The target is a four-helix bundle protein from Verrucomicrobiota.

Target sequence: MPFSHEKLIVYQKSIHFVGWTKELLDSLPSGSYNIRNQFERASMSIPLNIAEGNGKFSDKDRCRFFQVAHGSALECAACLDVLVAQKYKEADQVKSGKDLLTEIVNLIYGLLKRFDSFLVSEEQNSYGYEEGDYEED

Starting minibinder sequence: DEEERLRRYLATVALLLNLFEEGSPAFRRALRRAQSYLGEYGFPGISIAELYEIYREHGRRSPEAFVDALRARR

Computed backbone of the complex, before any changes:
Amino acid sequence: MPFSHEKLIVYQKSIHFVGWTKELLDSLPSGSYNIRNQFERASMSIPLNIAEGNGKFSDKDRCRFFQVAHGSALECAACLDVLVAQKYKEADQVKSGKDLLTEIVNLIYGLLKRFDSFLVSEEQNSYGYEEGDYEED
Amino acid sequence: DEEERLRRYLATVALLLNLFEEGSPAFRRALRRAQSYLGEYGFPGISIAELYEIYREHGRRSPEAFVDALRARR
Repeated sequence: MPFSHEKLIVYQKSIHFVGWTKELLDSLPSGSYNIRNQFERASMSIPLNIAEGNGKFSDKDRCRFFQVAHGSALECAACLDVLVAQKYKEADQVKSGKDLLTEIVNLIYGLLKRFDSFLVSEEQNSYGYEEGDYEED
Repeated sequence: DEEERLRRYLATVALLLNLFEEGSPAFRRALRRAQSYLGEYGFPGISIAELYEIYREHGRRSPEAFVDALRARR
């Protein structure tokens, strides 16, 4: 099914993105704990929510998981921008990660567009995601 | 369905754990996410230490073995 193939592609890219973050995170100084923790949490949320959305659910339930993954990908992009703004990284050090996130965001958007045009319209106004997946331990 | 979702989630956790050094903050965060998720599926009270031991014995090699070992302890 074309839909199953698309879900596999975005899943694989999200795992790849998390792998990419390892080197970036390993080079951050100890004074950056808060942004590092936020970035780690958001990056792991992408593949975990895609994995949950790959089950058999109503279109609304699937869209909910994919919306959280989409919001998490946008949060990762914001975290990379903050790392550059705070001079922890240069723009070229985060470019490949931002390129991966752009691909991930576009793929998730395509999945959401298929299932719920009403929800897709809200996404185009701003990023949207469910809060619950970001709770601390 | 619920079984398949559990398997996919835990398989993804195993993949994430394999990406990070054992004991790193990212590794511990992935373990905590698995622990929280398992609480929803009838494994309340599984400790981080127990989950880590199951990962060490089974999860590195096989996401399926990871899930099967977790179920066998309950």

Every structure and binding effect described here is a computed prediction, and however plausible, none has been measured.

We begin with R29L, in the binder's second helix, and the design ranks lower than the parent sequence. The arginine lies against the target's R41 and M44, close to the positive charge of R41. Leucine removes that like-charge pairing and might seem a good partner for methionine, but the complex no longer settles into a reliable pose. Perhaps this spot needs a longer side chain with a polar end.

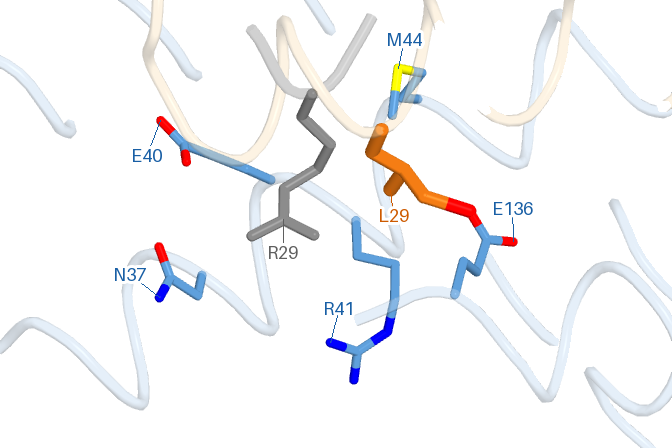
R29L beside target N37, E40, R41 and M44, with the old side chain in gray, the new one in orange and the target's residues in blue. Each close-up shows one of several predicted models, with close polar atoms joined by dashes; some don't hold up in repeat predictions, and the text doesn't count them.

Now take V13K, in the first helix: a much poorer predicted binder. The valine only grazes the target's L48, and with lysine there is no trustworthy placement of the binder to inspect. A long, charged side chain may be hard to accommodate beside that hydrophobic residue, even at a position that makes so little contact.

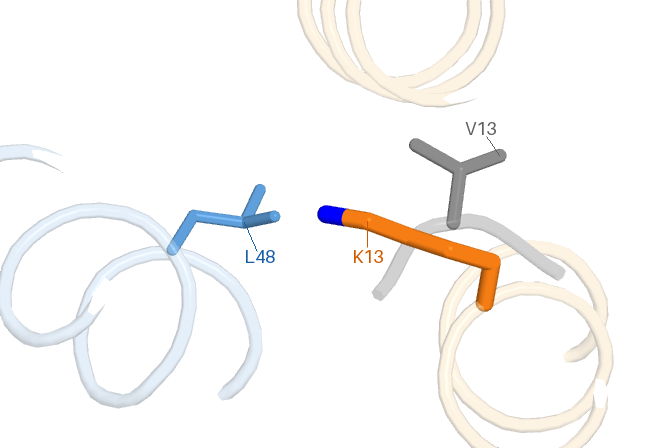
V13K and the target's L48.

One turn back along the same helix is Y9F, which ranks lower. The tyrosine rests on the target's L48 and E52, so its ring and hydroxyl meet a surface that is part hydrophobic and part charged. Phenylalanine keeps only the ring, and the binding pose becomes uncertain, which suggests that the polar tip has some value here.

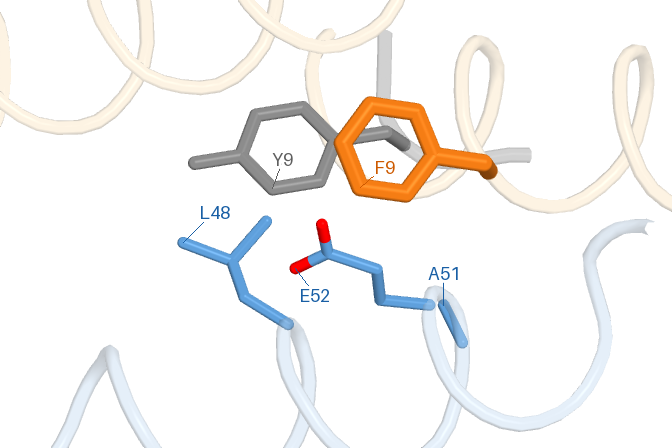
Y9F with target L48, A51 and E52.

With L19F, the modelled interface deteriorates sharply. This leucine, at the far end of the first helix, fits against the target's V18 and G19. Glycine has no side chain, so a partner can come very close to the target's backbone. The variant gives no dependable pose, and a rigid ring may simply be the wrong shape for so close an approach.

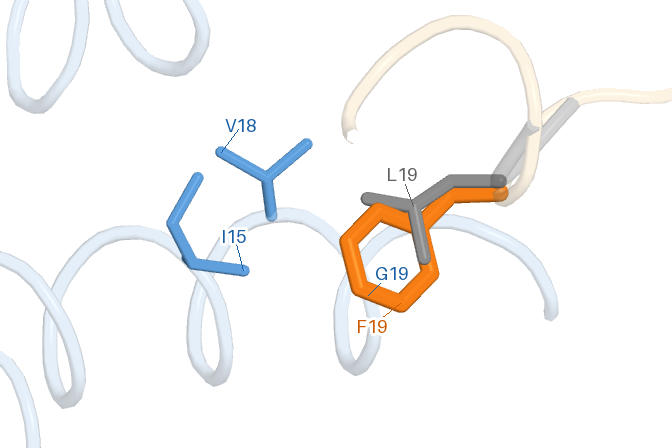
L19F with target I15, V18 and G19.

Next comes Y37F, in the second helix, and it ranks higher. The tyrosine leans on the target's E52 and donates a hydrogen bond to it, whereas phenylalanine cannot make that bond and only brushes the glutamate. Elsewhere, the binder's R29 is no longer close to the like charge of the target's R41. That relief may contribute, and an exposed hydrogen bond can be worth little when water offers the same thing. We carry Y37F forward in the parent sequence.

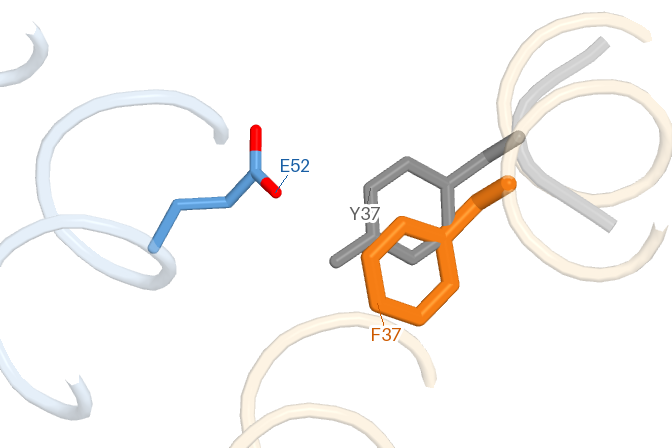
Y37F and the target's E52.

In the loop after the first helix, F20L makes a far poorer predicted binder. The parent's phenylalanine covers the target's V18 and lies along K22, whose hydrocarbon stem is a good surface for a ring. Leucine is also hydrophobic, yet the binder's placement becomes unreliable. I would infer that the reach and flat face of the ring matter.

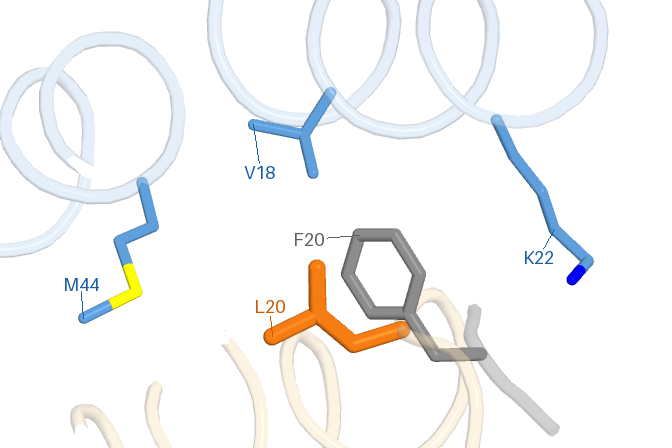
F20L with target V18, K22 and M44.

We return to Y9F, now on the parent sequence containing F37, and again the design ranks lower. This time we can compare contacts, and phenylalanine touches the target's L48 and E52 just as tyrosine does. The contacts therefore don't explain the loss. Still, the predictions prefer to keep this hydroxyl in both backgrounds, even though they favor removing the one at binder position 37.

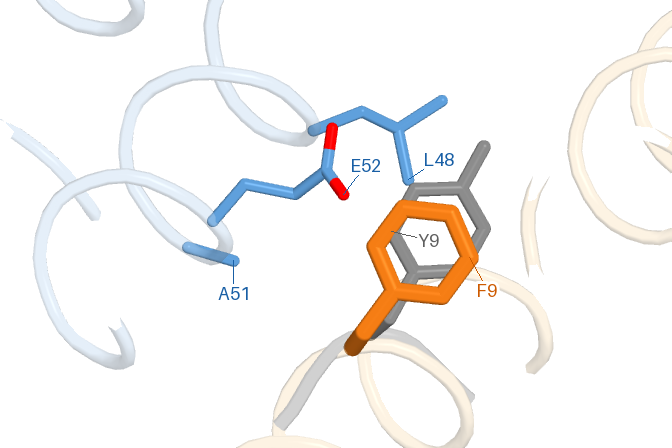
Y9F in the F37 background, with target L48, A51 and E52.

E2D shortens an acidic side chain near the binder's N-terminus, and the design ranks far lower. Neither glutamate nor aspartate keeps up a contact with the target. What changes is farther along, where the binder's L16 loses the target's P47 and the binder's F20 loses K22. Aspartate generally supports a helix less well than glutamate, so an indirect effect is possible, but the link is unclear.

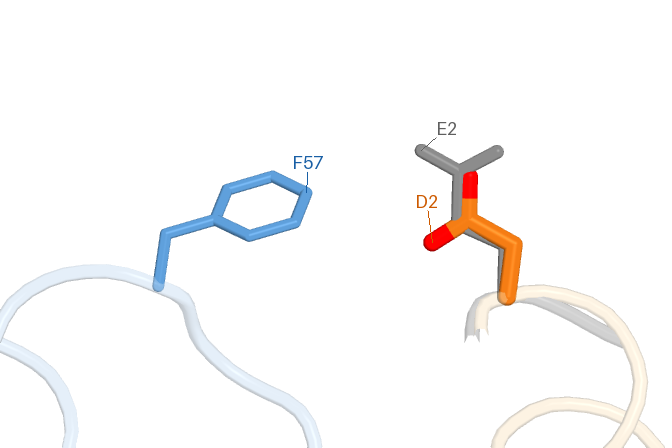
E2D and the target's F57, with the old binder laid onto the new pose.

What about L19M? The modelled interface deteriorates badly. Methionine keeps the leucine's contacts with the target's V18 and G19 and even reaches I15, while the binder's L16 comes away from P47. So touching more of the target at one position need not help the whole. Taken with the phenylalanine design, this suggests that leucine's compact, branched shape is what suits the site.

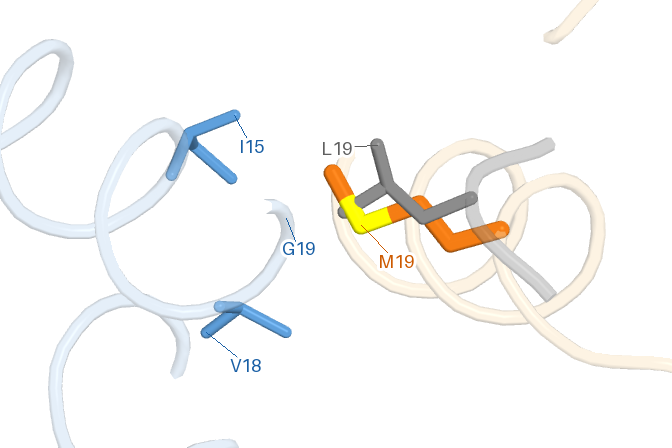
L19M with target I15, V18 and G19.

R8Y, in the first helix, gives a much poorer predicted binder. The parent's arginine lies against the target's F3 and N54. Tyrosine gives up both and touches P2 instead, and the binder's F37 settles onto the target's E52. Those gains evidently don't compensate. A flexible side chain with a hydrocarbon stem and a polar head may suit this mixed surface better than a stiff ring.

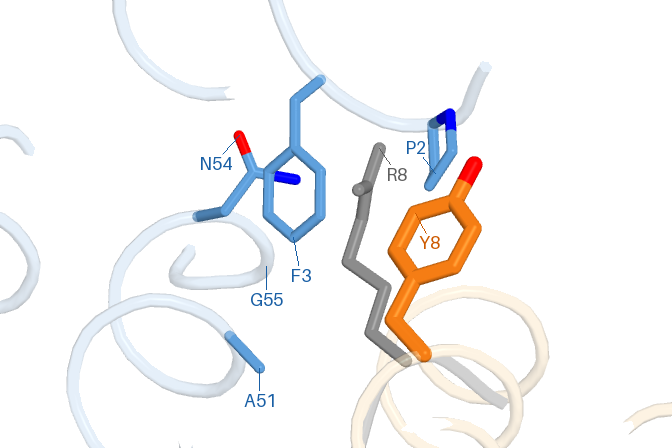
R8Y with target P2, F3, A51, N54 and G55.

Reversing a charge with R29E produces a design that ranks lower. In the current parent sequence, R29 forms a salt bridge with the target's E40 while lying along R41 and M44. Glutamate stays against those last two residues, but the bridge is gone. You might expect an acid to pair with R41, yet no such bridge appears, and the new negative charge has E40 for a neighbor.

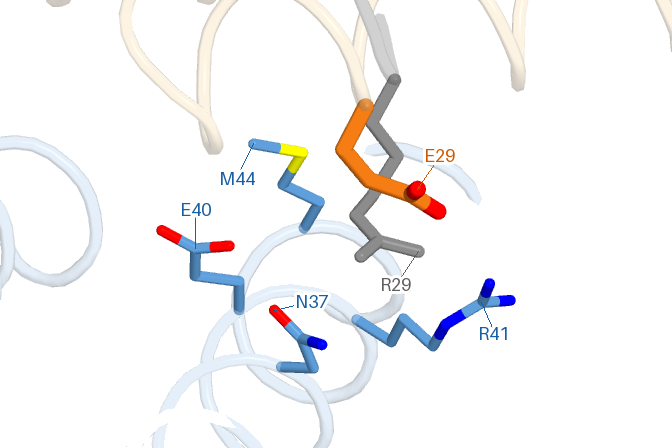
R29E with target N37, E40, R41 and M44.

Another charge reversal, E21R in the binder's loop, ranks far below the parent sequence. The glutamate makes only glancing contact with the target's K22, and the arginine variant cannot be placed with confidence. Repulsion from that lysine is one possible cause, and a disturbance of the loop that holds the binder's F20 is another. So faint a contact can't settle the question.

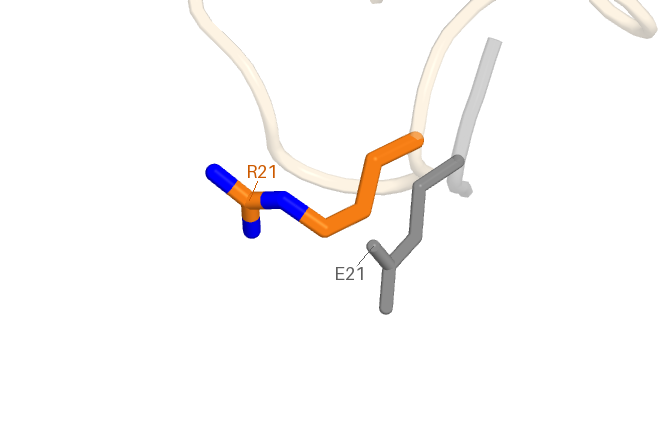
E21R, with no target residue near enough to be drawn.

R33K keeps the positive charge in the second helix, and the modelled interface deteriorates greatly. The arginine hydrogen-bonds to the target's S45 and rests on L48. Lysine still touches L48 and adds M44, but it loses the hydrogen bond, and the binder's L16 loses the target's P47. Charge alone seems insufficient here. The likely advantage of arginine is its longer reach and broad hydrogen-bonding head.

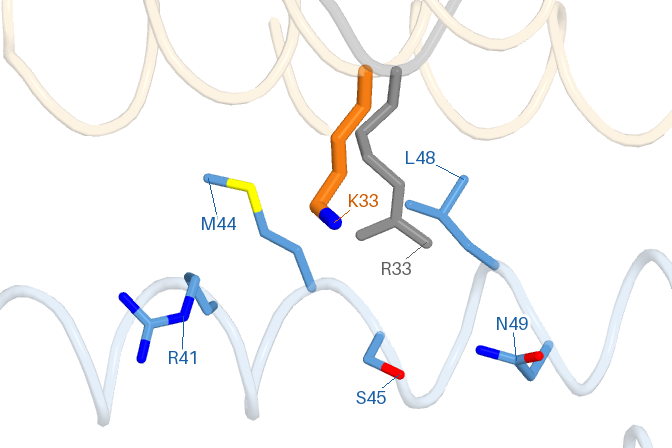
R33K with target R41, M44, S45, L48 and N49.

With the neutral amide of R29Q, we get a poorer predicted binder. Glutamine preserves the contacts with the target's R41 and M44 but cannot form the salt bridge to E40. Elsewhere, the binder's R8 picks up the target's P2 and F37 picks up E52, while F20 slips off K22. Since a neutral replacement also loses ground, repulsion by glutamate is unlikely to be the whole story at this position.

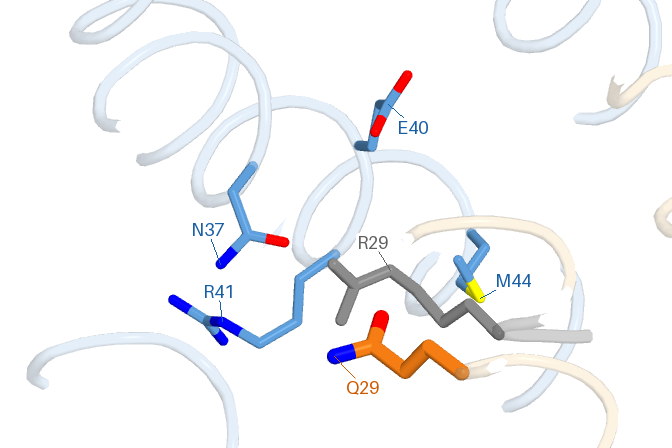
R29Q with target N37, E40, R41 and M44.

Putting in a large aromatic with R33W sends the design far down the ranking. No credible pose emerges, so we can't say what becomes of the parent's hydrogen bond to the target's S45 or its contact with L48. Tryptophan can donate a hydrogen bond, but from a bulky, rigid ring. Together with lysine, it points to a need for arginine's particular geometry.

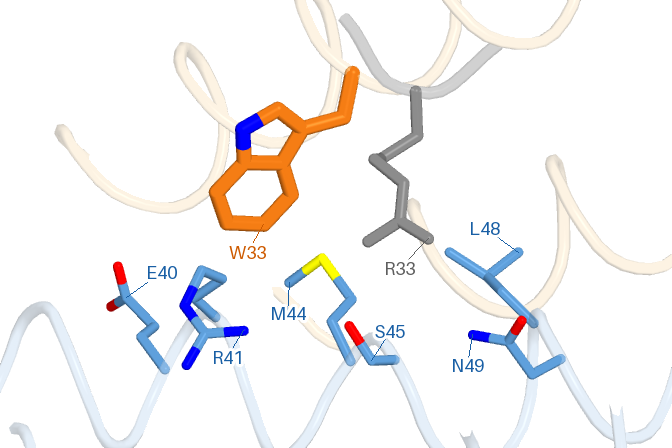
R33W laid onto the earlier design's pose, with target E40, R41, M44, S45, L48 and N49.

Back in the loop, F20W is a far poorer predicted binder than the parent sequence. Where phenylalanine sits against the target's V18 and K22, tryptophan leaves the binding arrangement unresolved. We have now seen both a smaller aliphatic side chain and a larger aromatic one fare badly here, which suggests a close fit to the size and shape of a phenyl ring.

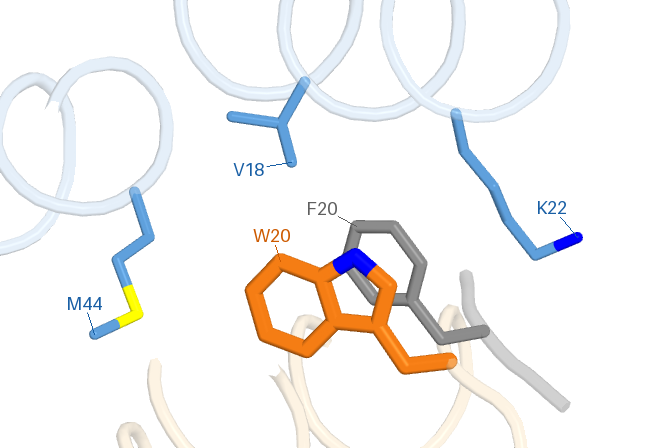
F20W with target V18, K22 and M44.

For Y9H, the modelled interface deteriorates severely. Histidine offers a smaller, more polar ring to the surface formed by the target's L48 and E52, and the binder has no well-defined position. Phenylalanine, with its more moderate loss, at least retains a hydrophobic ring. One reading that fits both replacements is that this site wants such a ring and a polar tip together.

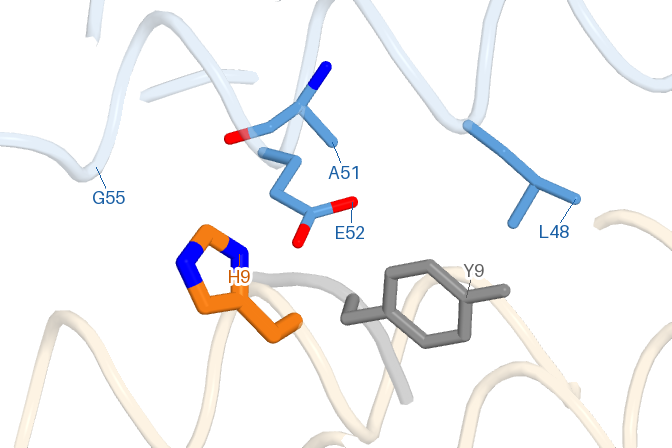
Y9H with target L48, A51, E52 and G55.

Now we move to the fourth helix for L70V, and the design ranks far higher. Neither leucine nor valine has any lasting contact with the target, so direct interactions don't account for the gain. The smaller side chain might alter how the binder's own helices fit together and present their binding face, but that is conjecture. L70V joins Y37F in the parent sequence.

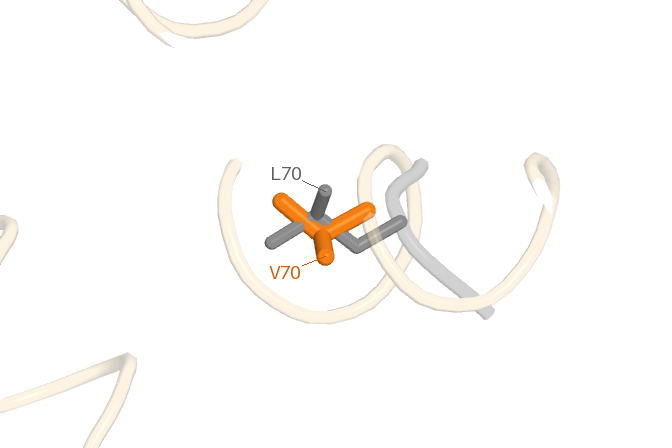
L70V, with no target residue close enough to be shown.

On this parent sequence we revisit R29E, and it is a poorer predicted binder. Here the arginine hydrogen-bonds to the target's N37, forms a salt bridge with E40, and lies against E40, R41 and M44. Glutamate retains only M44. Arginine's length and polar head seem well matched to this patch, although the salt bridge can't explain everything, since arginine also outranks leucine in the starting design, where no bridge is seen.

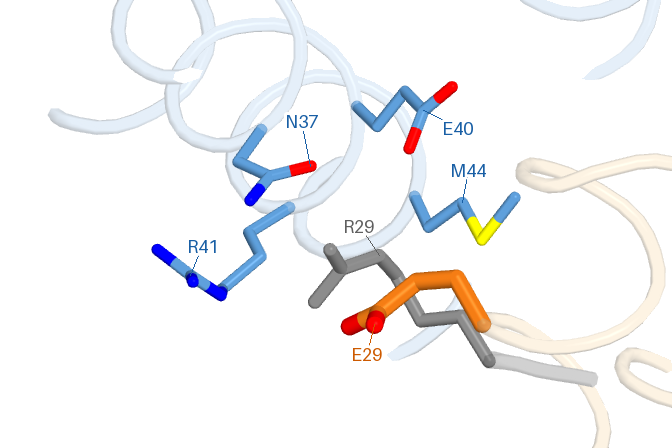
R29E in the V70 background, with target N37, E40, R41 and M44.

The best design overall is therefore Y37F/L70V, which ranks far above the starting sequence and has a confidently predicted interface.

Final sequence: DEEERLRRYLATVALLLNLFEEGSPAFRRALRRAQSFLGEYGFPGISIAELYEIYREHGRRSPEAFVDAVRARR

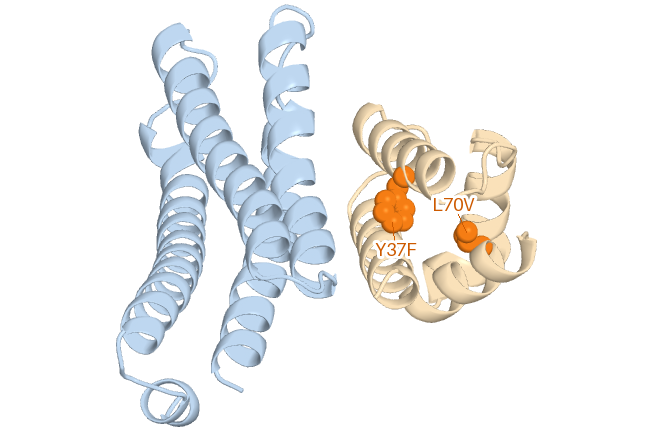
The whole final complex, with the target in pale blue, the binder in pale orange and the side chains that differ from the start as orange spheres.

So what does this target want from a binder? The predictions favor a hydrophobic center built from the binder's first helix and the loop after it. Binder L16 sits on the target's V18, M44, P47 and L48, L15 meets Y11 and I15, and T12 hydrogen-bonds to Y11 while touching P47 and L48. From the second helix, the binder's small A26 and A30 lie against the target's E40 and M44, respectively. None of these binder positions is edited here, so their roles rest on the modelled structure alone.

Where we do have comparisons, the predictions favor specific shapes: leucine at binder position 19 against the target's V18 and G19, phenylalanine at 20 against V18, K22 and M44, and tyrosine at 9 over L48 and E52. Around them, they favor arginine at 29 for the target's N37 and E40, at 33 for S45 and L48, and at 8, which in the final complex lies against A51 and N54. The binder's R5, also unedited, adds a salt bridge to the target's E52, though it sits near the like charge of K56.

The predictions argue against resizing the hydrophobic side chains at binder positions 19 and 20, replacing the tested arginines, introducing positive charge at 13 or 21, and assuming that a conservative edit such as E2D is harmless. They favor phenylalanine at 37 and valine at 70, where neither makes a notable contact with the target in the final complex. Against this target, the favored course is to preserve the closely fitted binding face and look for gains at its edge and within the binder's own fold.